Scientist: The starting design is a 65-residue minibinder against a class I SAM-dependent methyltransferase from Bacillales, possibly just one domain of it.

The target sequence is MYKFYIERETDLLVRPQKLLHIAPEKNLREWLKEYPNIAYTCGDLMPQDSEMERVDLTAMPYADATFDAVICSHVLEHVIEDHKAMGEIYRVLKPNGWSILQVPIALNFEEILEDPAVTSPQARKEHFGQDDHVRIYNRKGFVSRLEAAGFHVILFNLAEKYGVEEANLYGLSEKDMLYIGAKQIVPAP

The starting design is MSEKEKFRLYQKYFREFKRAIKRAERGEIDREELRRELERLKKEAEKRGIEFDFSDFSDEIAGLL

Computed backbone of the complex, before any changes:
């Protein structure tokens, strides 16, 4: 879905772009690096190689309005202070910049569920970066937290826009969404 | 179902999804076996009242395809 969205819904591959890729997936990282127009930066809280920067999403080492795009997937559900991370992603985006902000969504939950075992500032710091989820997002709650950080949220539904047969090639259904956080000057309907 | 039970079941199924993907990355199961296992886990979770958005795994699956 990410490659499909990037190729068909963005100009990331065809214009000079600064991209931040957090916790980069191997295949997506290798593919994006094929494009010399992309000033590619990647980071992780625990870097796995010398090309990755050490990045704490709650306090990123980048100036305001640095990147045209941010990709951050499979991270926010592990971050205790997700509002700080969302605020930092918003801060480092240029005006009219966008981000792919993906987390597992529980489709039939009425609210976000927080892990009750993570209640103190010290426990929160110790839990950060572990494999266990500290939170389960529902759709409305995730969108609302992103909106509170300043994003205009776009739900990209591949099945709705390109048909169910196309979505099925990627193992997707009508219920599956890509979550886009845009730093828009002018809201889109 | 209580919030504690919802959280536990969610974590259970998410770990099983992650495990299936890791097995495919290691070549222990092929692309079609992975698709069947993820679908089986999704249906099992739905029977227990948990519905997931799988878009988080879409590019991992594509990378194995």
């Amino acid at each position: 879905m990410y490659k499909f969205y990037i190729e068909r819904e963005t100009d990331l591959l065809v214009r000079p772009q600064k991209l931040l890729h957090i916790a980069p997936e191997k295949n997506l990282r290798e593919w994006l690096k094929e494009y010399p127009n992309i000033a590619y930066t990647c980071g992780d809280l625990m870097p796995q190689d010398s090309e990755m920067e050490r990045v704490d999403l709650t306090a990123m080492p980048y100036a305001d309005a640095t990147f045209d795009a941010v990709i951050c997937s499979h991270v926010l559900e592990h971050v205790i202070e997700d509002h700080k991370a969302m605020g930092e992603i918003y801060r480092v985006l240029k005006p009219n910049g966008w981000s792919i902000l993906q987390v597992p969504i529980a489709l039939n939950f009425e609210e976000i569920l927080e892990d009750p075992a993570v209640t103190s500032p010290q426990a929160r710091k110790e839990h950060f970066g572990q494999d266990d989820h500290v939170r389960i997002y529902n759709r409305k709650g995730f969108v609302s937290r992103l909106e509170a950080a300043g994003f205009h949220v776009i739900l990209f539904n591949l099945a709705e826009k390109y048909g169910v047969e196309e979505a099925n090639l990627y193992g997707l259904s009508e219920k599956d969404m890509l979550y886009i956080g845009a730093k828009q000057i002018v809201p889109a309907p | 179902m209580s919030e504690k039970e919802k959280f536990r079941l969610y974590q259970k199924y998410f770990r099983e999804f992650k495990r299936a993907i890791k097995r495919a990355e290691r070549g222990e199961i092929d692309r079609e076996e992975l698709r069947r296992e993820l679908e089986r886990l999704k249906k099992e979770a739905e029977k227990r009242g948990i519905e997931f958005d799988f878009s988080d795994f879409s590019d991992e699956i594509a990378g194995l395809l």

How does it sit?

Colleague: Its first helix lies along target Phe109, Leu113 and His133 to Ile136. A binder loop makes backbone hydrogen bonds with target Ile105, Leu107 and Asn108, and the third helix meets target His74, Val103 and Pro104. Every structure and binding verdict here comes from computation, not experiment.

Scientist: The first step is Lys6Trp with Asp53Tyr. Lys6 touches target Phe109 and Leu113, while Asp53 hydrogen-bonds to the target backbone at Ile105 and Met177.

Colleague: The pair ranks worse, so the start remains the working design. The variant cannot be placed reliably. Either large ring might crowd the interface.

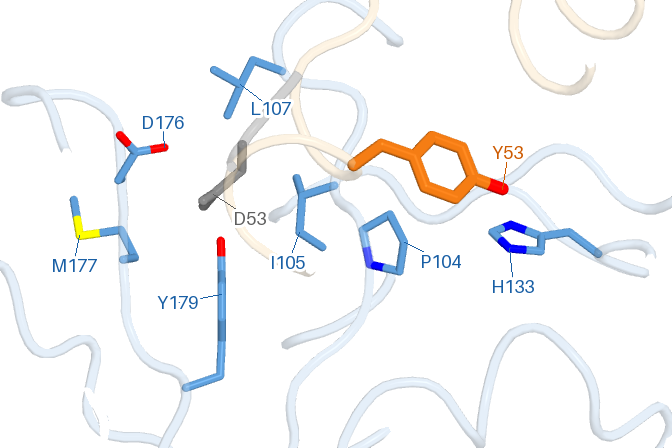
Asp53Tyr overlaid on the earlier pose near target Ile105, Leu107 and Met177, with the old side chain gray, the new one orange and target residues blue. These views use one predicted model apiece and draw its polar contacts as dashes; the text follows the consensus of the predictions, so the two can differ.

Scientist: What about Glu3Ile? Glu3 rests on target Leu113, near the like charge of Glu111.

Colleague: The ranking is essentially unchanged, and we keep Glu3. Isoleucine finds no consistent contact, so any relief from repulsion may be offset by lost packing.

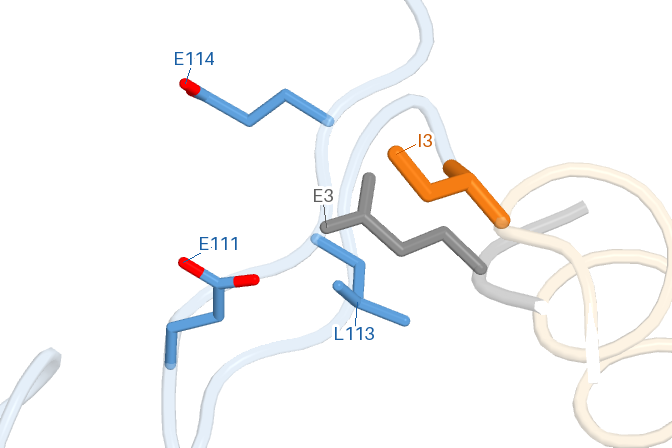
Glu3Ile beside target Glu111, Leu113 and Glu114.

Scientist: Next come Gln11Glu and Ser55Gly. Gln11 hydrogen-bonds to the backbone of target His133, and Ser55 to target Gln102 and the Met177 backbone.

Colleague: This is superior by the score and becomes the working design. Glu11 hydrogen-bonds to His133 and lies against it, while Gly55 only grazes the target. A better histidine partner or less crowding could explain the gain.

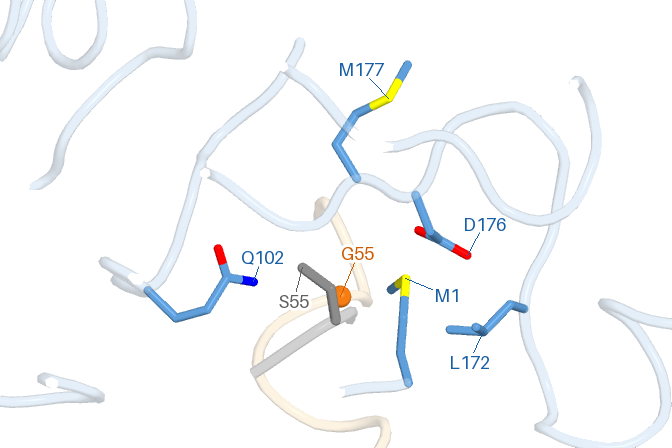
Ser55Gly near target Gln102, Asp176 and Met177.

Scientist: And Tyr10Lys? The tyrosine sits among target Pro104, Ile105, Ala106, Phe109 and Ile136, hydrogen-bonding to the Ile105 backbone.

Colleague: Predicted binding is far weaker, so tyrosine stays. No dependable pose emerges. Lysine probably fails to cover this nonpolar patch, and burying its charge would be costly.

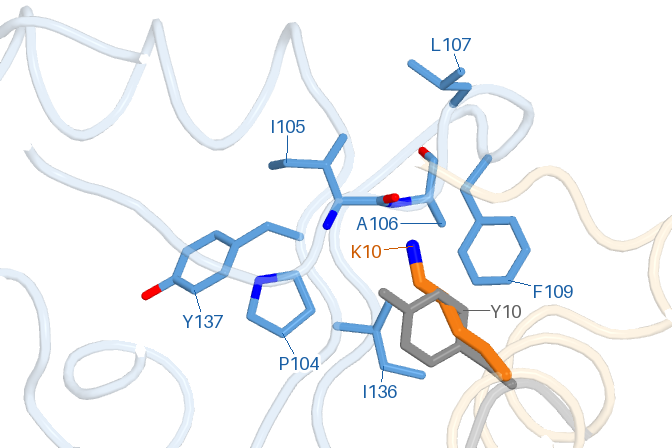
Tyr10Lys overlaid on the earlier pose among target Pro104, Ile105, Phe109 and Ile136.

Scientist: Suppose that tyrosine changes through Tyr10Phe, along with Phe7Trp. Phe7 touches target Leu113 to Asp115, Arg135 and Ile136.

Colleague: That ranks far better, and both carry forward. Trp7 keeps those neighbours and adds target Val134. Phe10 stays on the nonpolar patch without the hydrogen bond. The broader tryptophan may fill its site better, and the hydroxyl seems dispensable, though their shares cannot be separated.

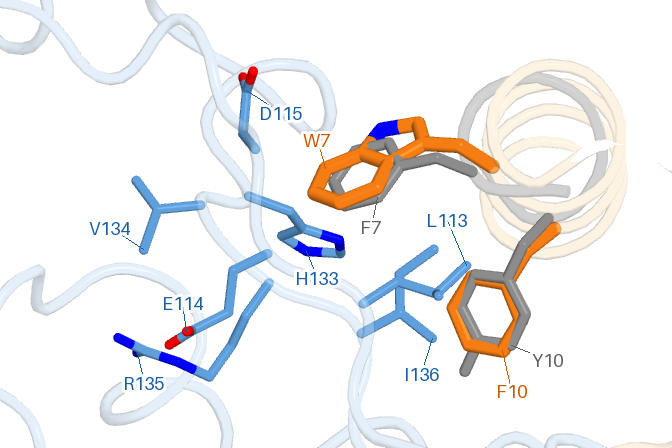
Phe7Trp and Tyr10Phe, with target Leu113, Val134, Arg135 and Ile136.

Scientist: Now Asp53Asn, Asp56Tyr and Asp59Asn. Asp53 has a salt bridge to target Arg139 and a hydrogen bond to Tyr179, but sits near Asp176. Asp56 contacts target His74, Val103 and Pro104. Asp59 touches target Tyr2, near Glu25.

Colleague: The score is about level, so none is kept. Asn53 retains the backbone bonds but loses Arg139 and Tyr179, Tyr56 adds a hydrogen bond to target Glu77, and Asn59 still touches Tyr2. Those losses may cancel the benefit of less charge repulsion.

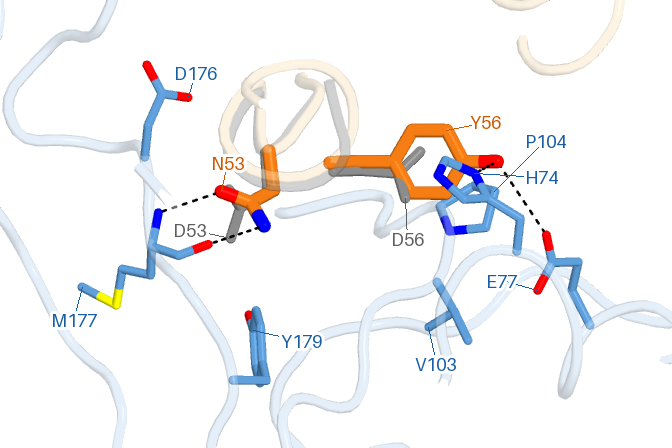
Asp53Asn and Asp56Tyr, with target His74, Glu77, Met177 and Tyr179.

Scientist: What of Asp56Val and Asp59Ser at those same sites, plus Ala62Ser? Ala62 touches target Tyr170.

Colleague: The trio is predicted to bind more tightly and joins the working design. Val56 nestles against target His74, Gln102, Val103 and Pro104. Ser59 hydrogen-bonds to target Glu25, while Ser62 has no lasting contact. Compact nonpolar packing and turning a repulsion into a hydrogen bond are both plausible contributors.

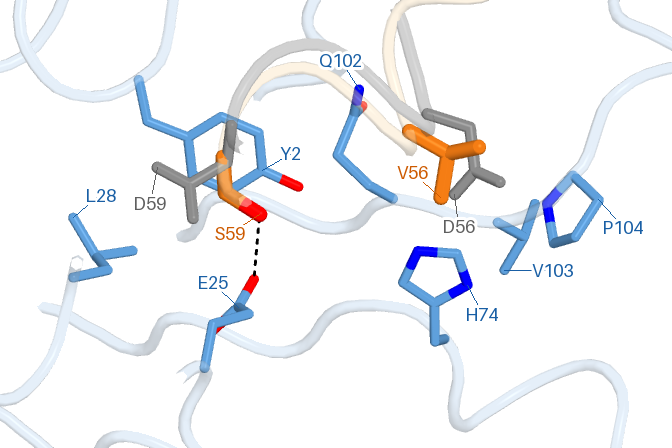
Asp56Val and Asp59Ser near target Glu25, His74, Val103 and Pro104.

Scientist: Then Lys6Gln with Glu60Arg? Lys6 leans on target Phe109, and Glu60 now hydrogen-bonds to target His74.

Colleague: There is no real difference in rank, and neither is adopted. Gln6 still meets Phe109, while Arg60 merely brushes target Glu25 and Asn27. Neither original charge appears essential.

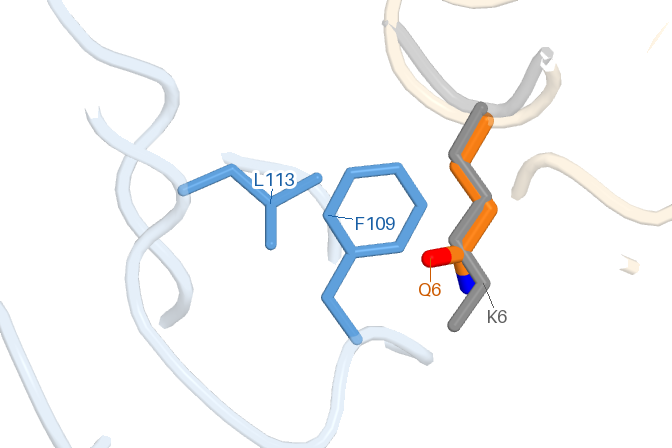
Lys6Gln beside target Phe109 and Leu113.

Scientist: Consider Glu11Met, Phe14Glu and Phe52Glu. Glu11 bonds to target His133, Phe14 lies against target His74, Pro104 and His133, and Phe52 skims target Ile105, Leu107 and Asp176.

Colleague: The result is far inferior by the score, and is dropped. Met11 touches target Gly129, Gln130 and His133 without the hydrogen bond, Glu14 has little contact, and Glu52 reaches target Lys175. Lost aromatic packing is a likely cost, but any of the three could contribute.

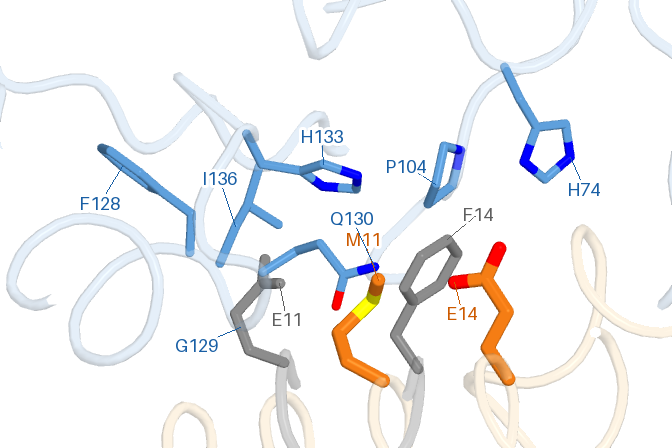
Glu11Met and Phe14Glu, with target His74, Pro104, Gln130 and His133.

Scientist: How about Glu3Pro and Phe52Asp? Glu3 still rests on target Leu113, and Phe52 has only those glancing contacts.

Colleague: They rank far worse and are discarded. The complex has no trustworthy placement, so contacts cannot explain it. Proline might disturb the first helix, or Phe52 might support the binder's own fold.

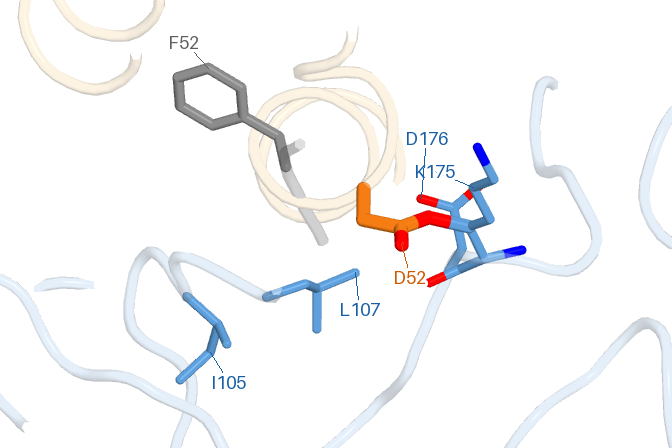
Phe52Asp near target Ile105, Leu107, Lys175 and Asp176.

Scientist: Ile50Lys comes next. The isoleucine lies against target Phe109.

Colleague: It is predicted to bind more weakly, so isoleucine stays. Lys50 only grazes target Asn108, and binder Phe54 loses its backbone bond to target Asp176. Nonpolar contact with Phe109 probably helps seat the loop.

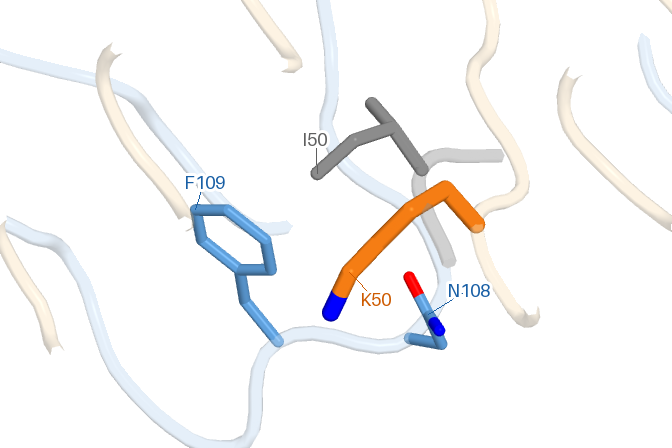
Ile50Lys beside target Asn108 and Phe109.

Scientist: And Glu3Lys with Ile61Val? Glu3 is near target Glu111, and Ile61 lightly touches target Tyr170.

Colleague: The rank hardly moves, leaving the working design as it is. Lys3 forms a salt bridge with Glu111, and Val61 remains marginal. An exposed charge pair may gain little over contact with water.

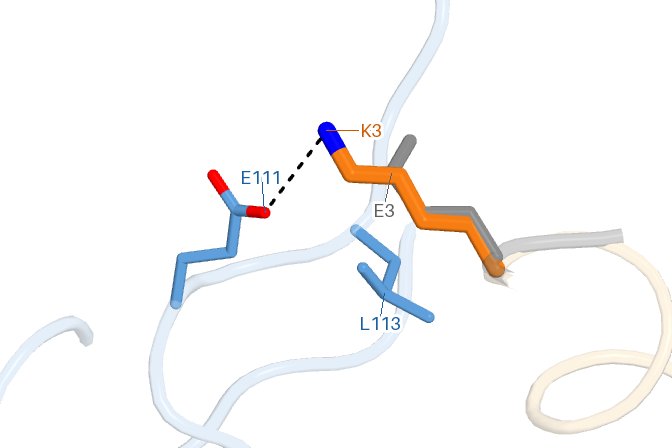
Glu3Lys with target Glu111 and Leu113.

Scientist: Take Glu3Leu and Phe14Gln. Glu3 meets target Leu113, and Phe14 spans target His74, Pro104 and His133.

Colleague: This is inferior by the score and is set aside. Leu3 keeps Leu113. Gln14 touches Pro104 and hydrogen-bonds to His133, but loses His74. Since position 3 tolerates isoleucine and lysine, the missing ring is the likelier cause.

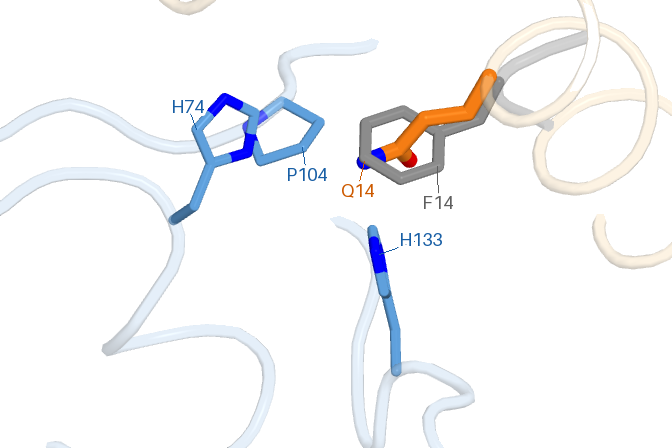
Phe14Gln among target His74, Pro104 and His133.

Scientist: What about Phe52Tyr and Gly55Pro? Phe52 has little target contact, and the Gly55 backbone now bonds to target Gln102.

Colleague: They rank about the same and are not retained. Tyr52 stays peripheral, while Pro55 meets target His74, Gln102 and Val103. The pose shifts and binder Asp53 loses its bond to target Tyr179, so gains and losses may balance.

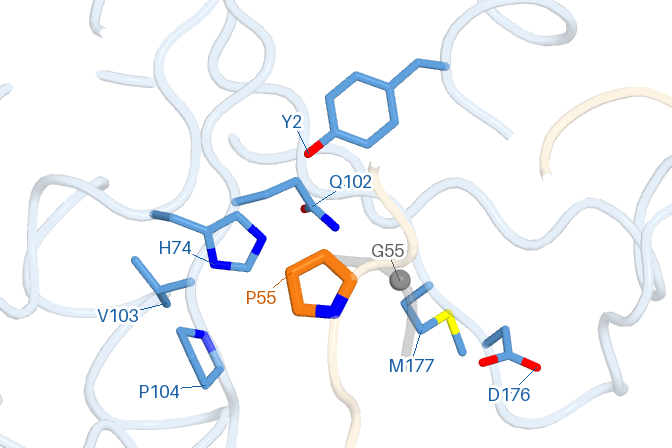
Gly55Pro near target His74, Gln102 and Val103.

Scientist: Now Phe10Trp and Phe14Arg. Phe10 covers target Pro104 to Ala106 and Ile136, and Phe14 still spans target His74, Pro104 and His133.

Colleague: Weaker binding is predicted, so both phenylalanines remain. Trp10 keeps the same neighbours, while Arg14 bonds to His133 but leaves His74 and Pro104. Again a hydrogen bond seems a poor trade for the ring, although tryptophan's bulk could also matter.

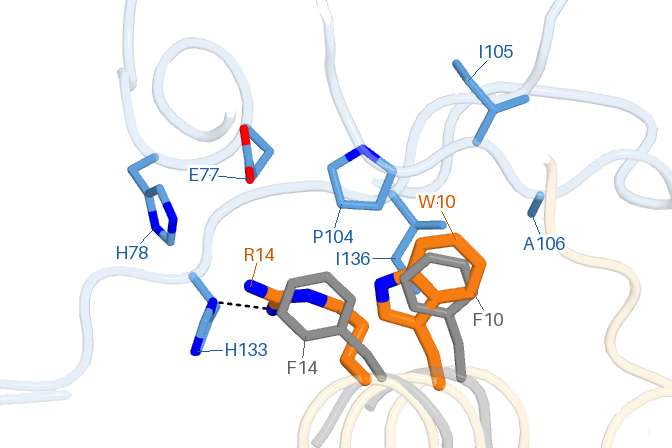
Phe10Trp and Phe14Arg, with target Pro104, Ile105, His133 and Ile136.

Scientist: And Glu3Asp with Glu51Phe? Glu3 lies by target Glu111 and Leu113, and Glu51 bonds through its backbone to target Leu107 and Asn108.

Colleague: The score is much the same, and neither carries forward. Asp3 mirrors glutamate's contacts, and Phe51 preserves both backbone bonds, which probably matter more than the side chain.

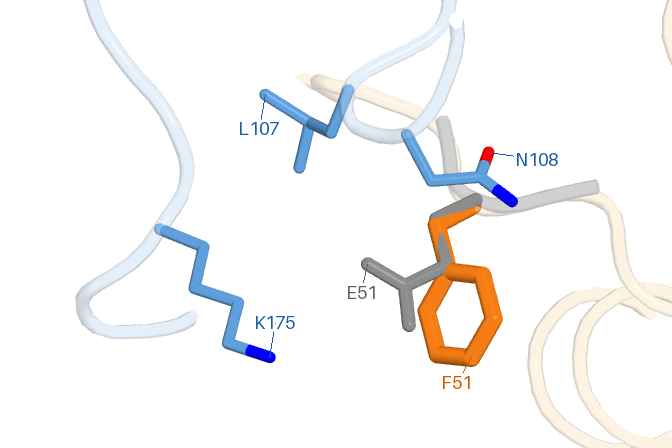
Glu51Phe beside target Leu107, Asn108 and Lys175.

Scientist: What does Lys42Arg do? This second-helix lysine hydrogen-bonds to the backbone of target Gly171.

Colleague: It ranks better and becomes the working design. Arg42 lies against target Ser173 and forms a salt bridge with Asp176. The charge is unchanged, so arginine's reach and broad guanidinium group probably fit this site better.

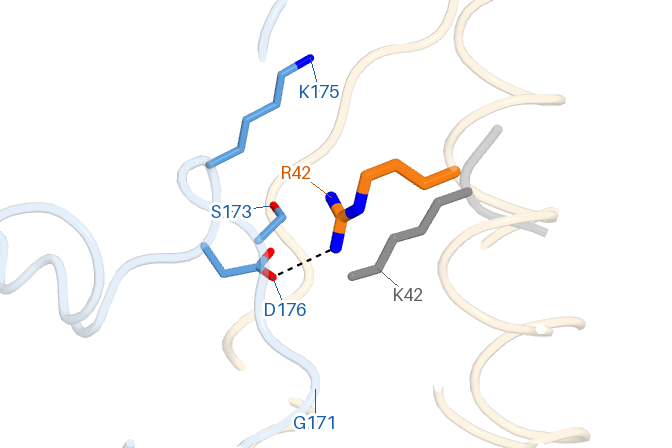
Lys42Arg near target Gly171, Ser173 and Asp176.

Scientist: Which design is best overall?

Colleague: That one, which ranks far better than the start and has a confidently predicted interface. It carries Phe7Trp, Tyr10Phe, Gln11Glu, Lys42Arg, Ser55Gly, Asp56Val, Asp59Ser and Ala62Ser.

Its sequence is MSEKEKWRLFEKYFREFKRAIKRAERGEIDREELRRELERLRKEAEKRGIEFDFGVFSSEISGLL

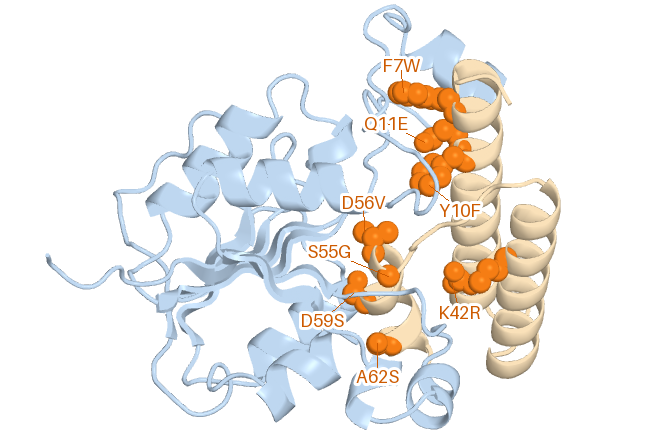
The final complex, with the target pale blue, the binder pale orange and side chains that differ from the start as orange spheres.

Scientist: So what does this target want from a binder?

Colleague: The predictions favor an aromatic face on the first helix: Trp7 by target Leu113 and Val134, Phe10 on the patch around target Pro104 and Ile136, and Phe14 between the target's histidines, with Glu11 bonding to His133. In the loop, they favor nonpolar Ile50 against target Phe109 and intact backbone bonds from binder positions 51 and 53. Arg42 pairs with target Asp176, and the third helix does well with compact Gly55, Val56 and Ser59, though those arrive in combinations. Binder position 3 is fairly permissive.

They disfavor lysine at binder position 10 or 50. With less certainty, because other substitutions come along, avoid polar or charged residues at 14, acids at 52, proline at 3, and large rings at 6 and 53 together.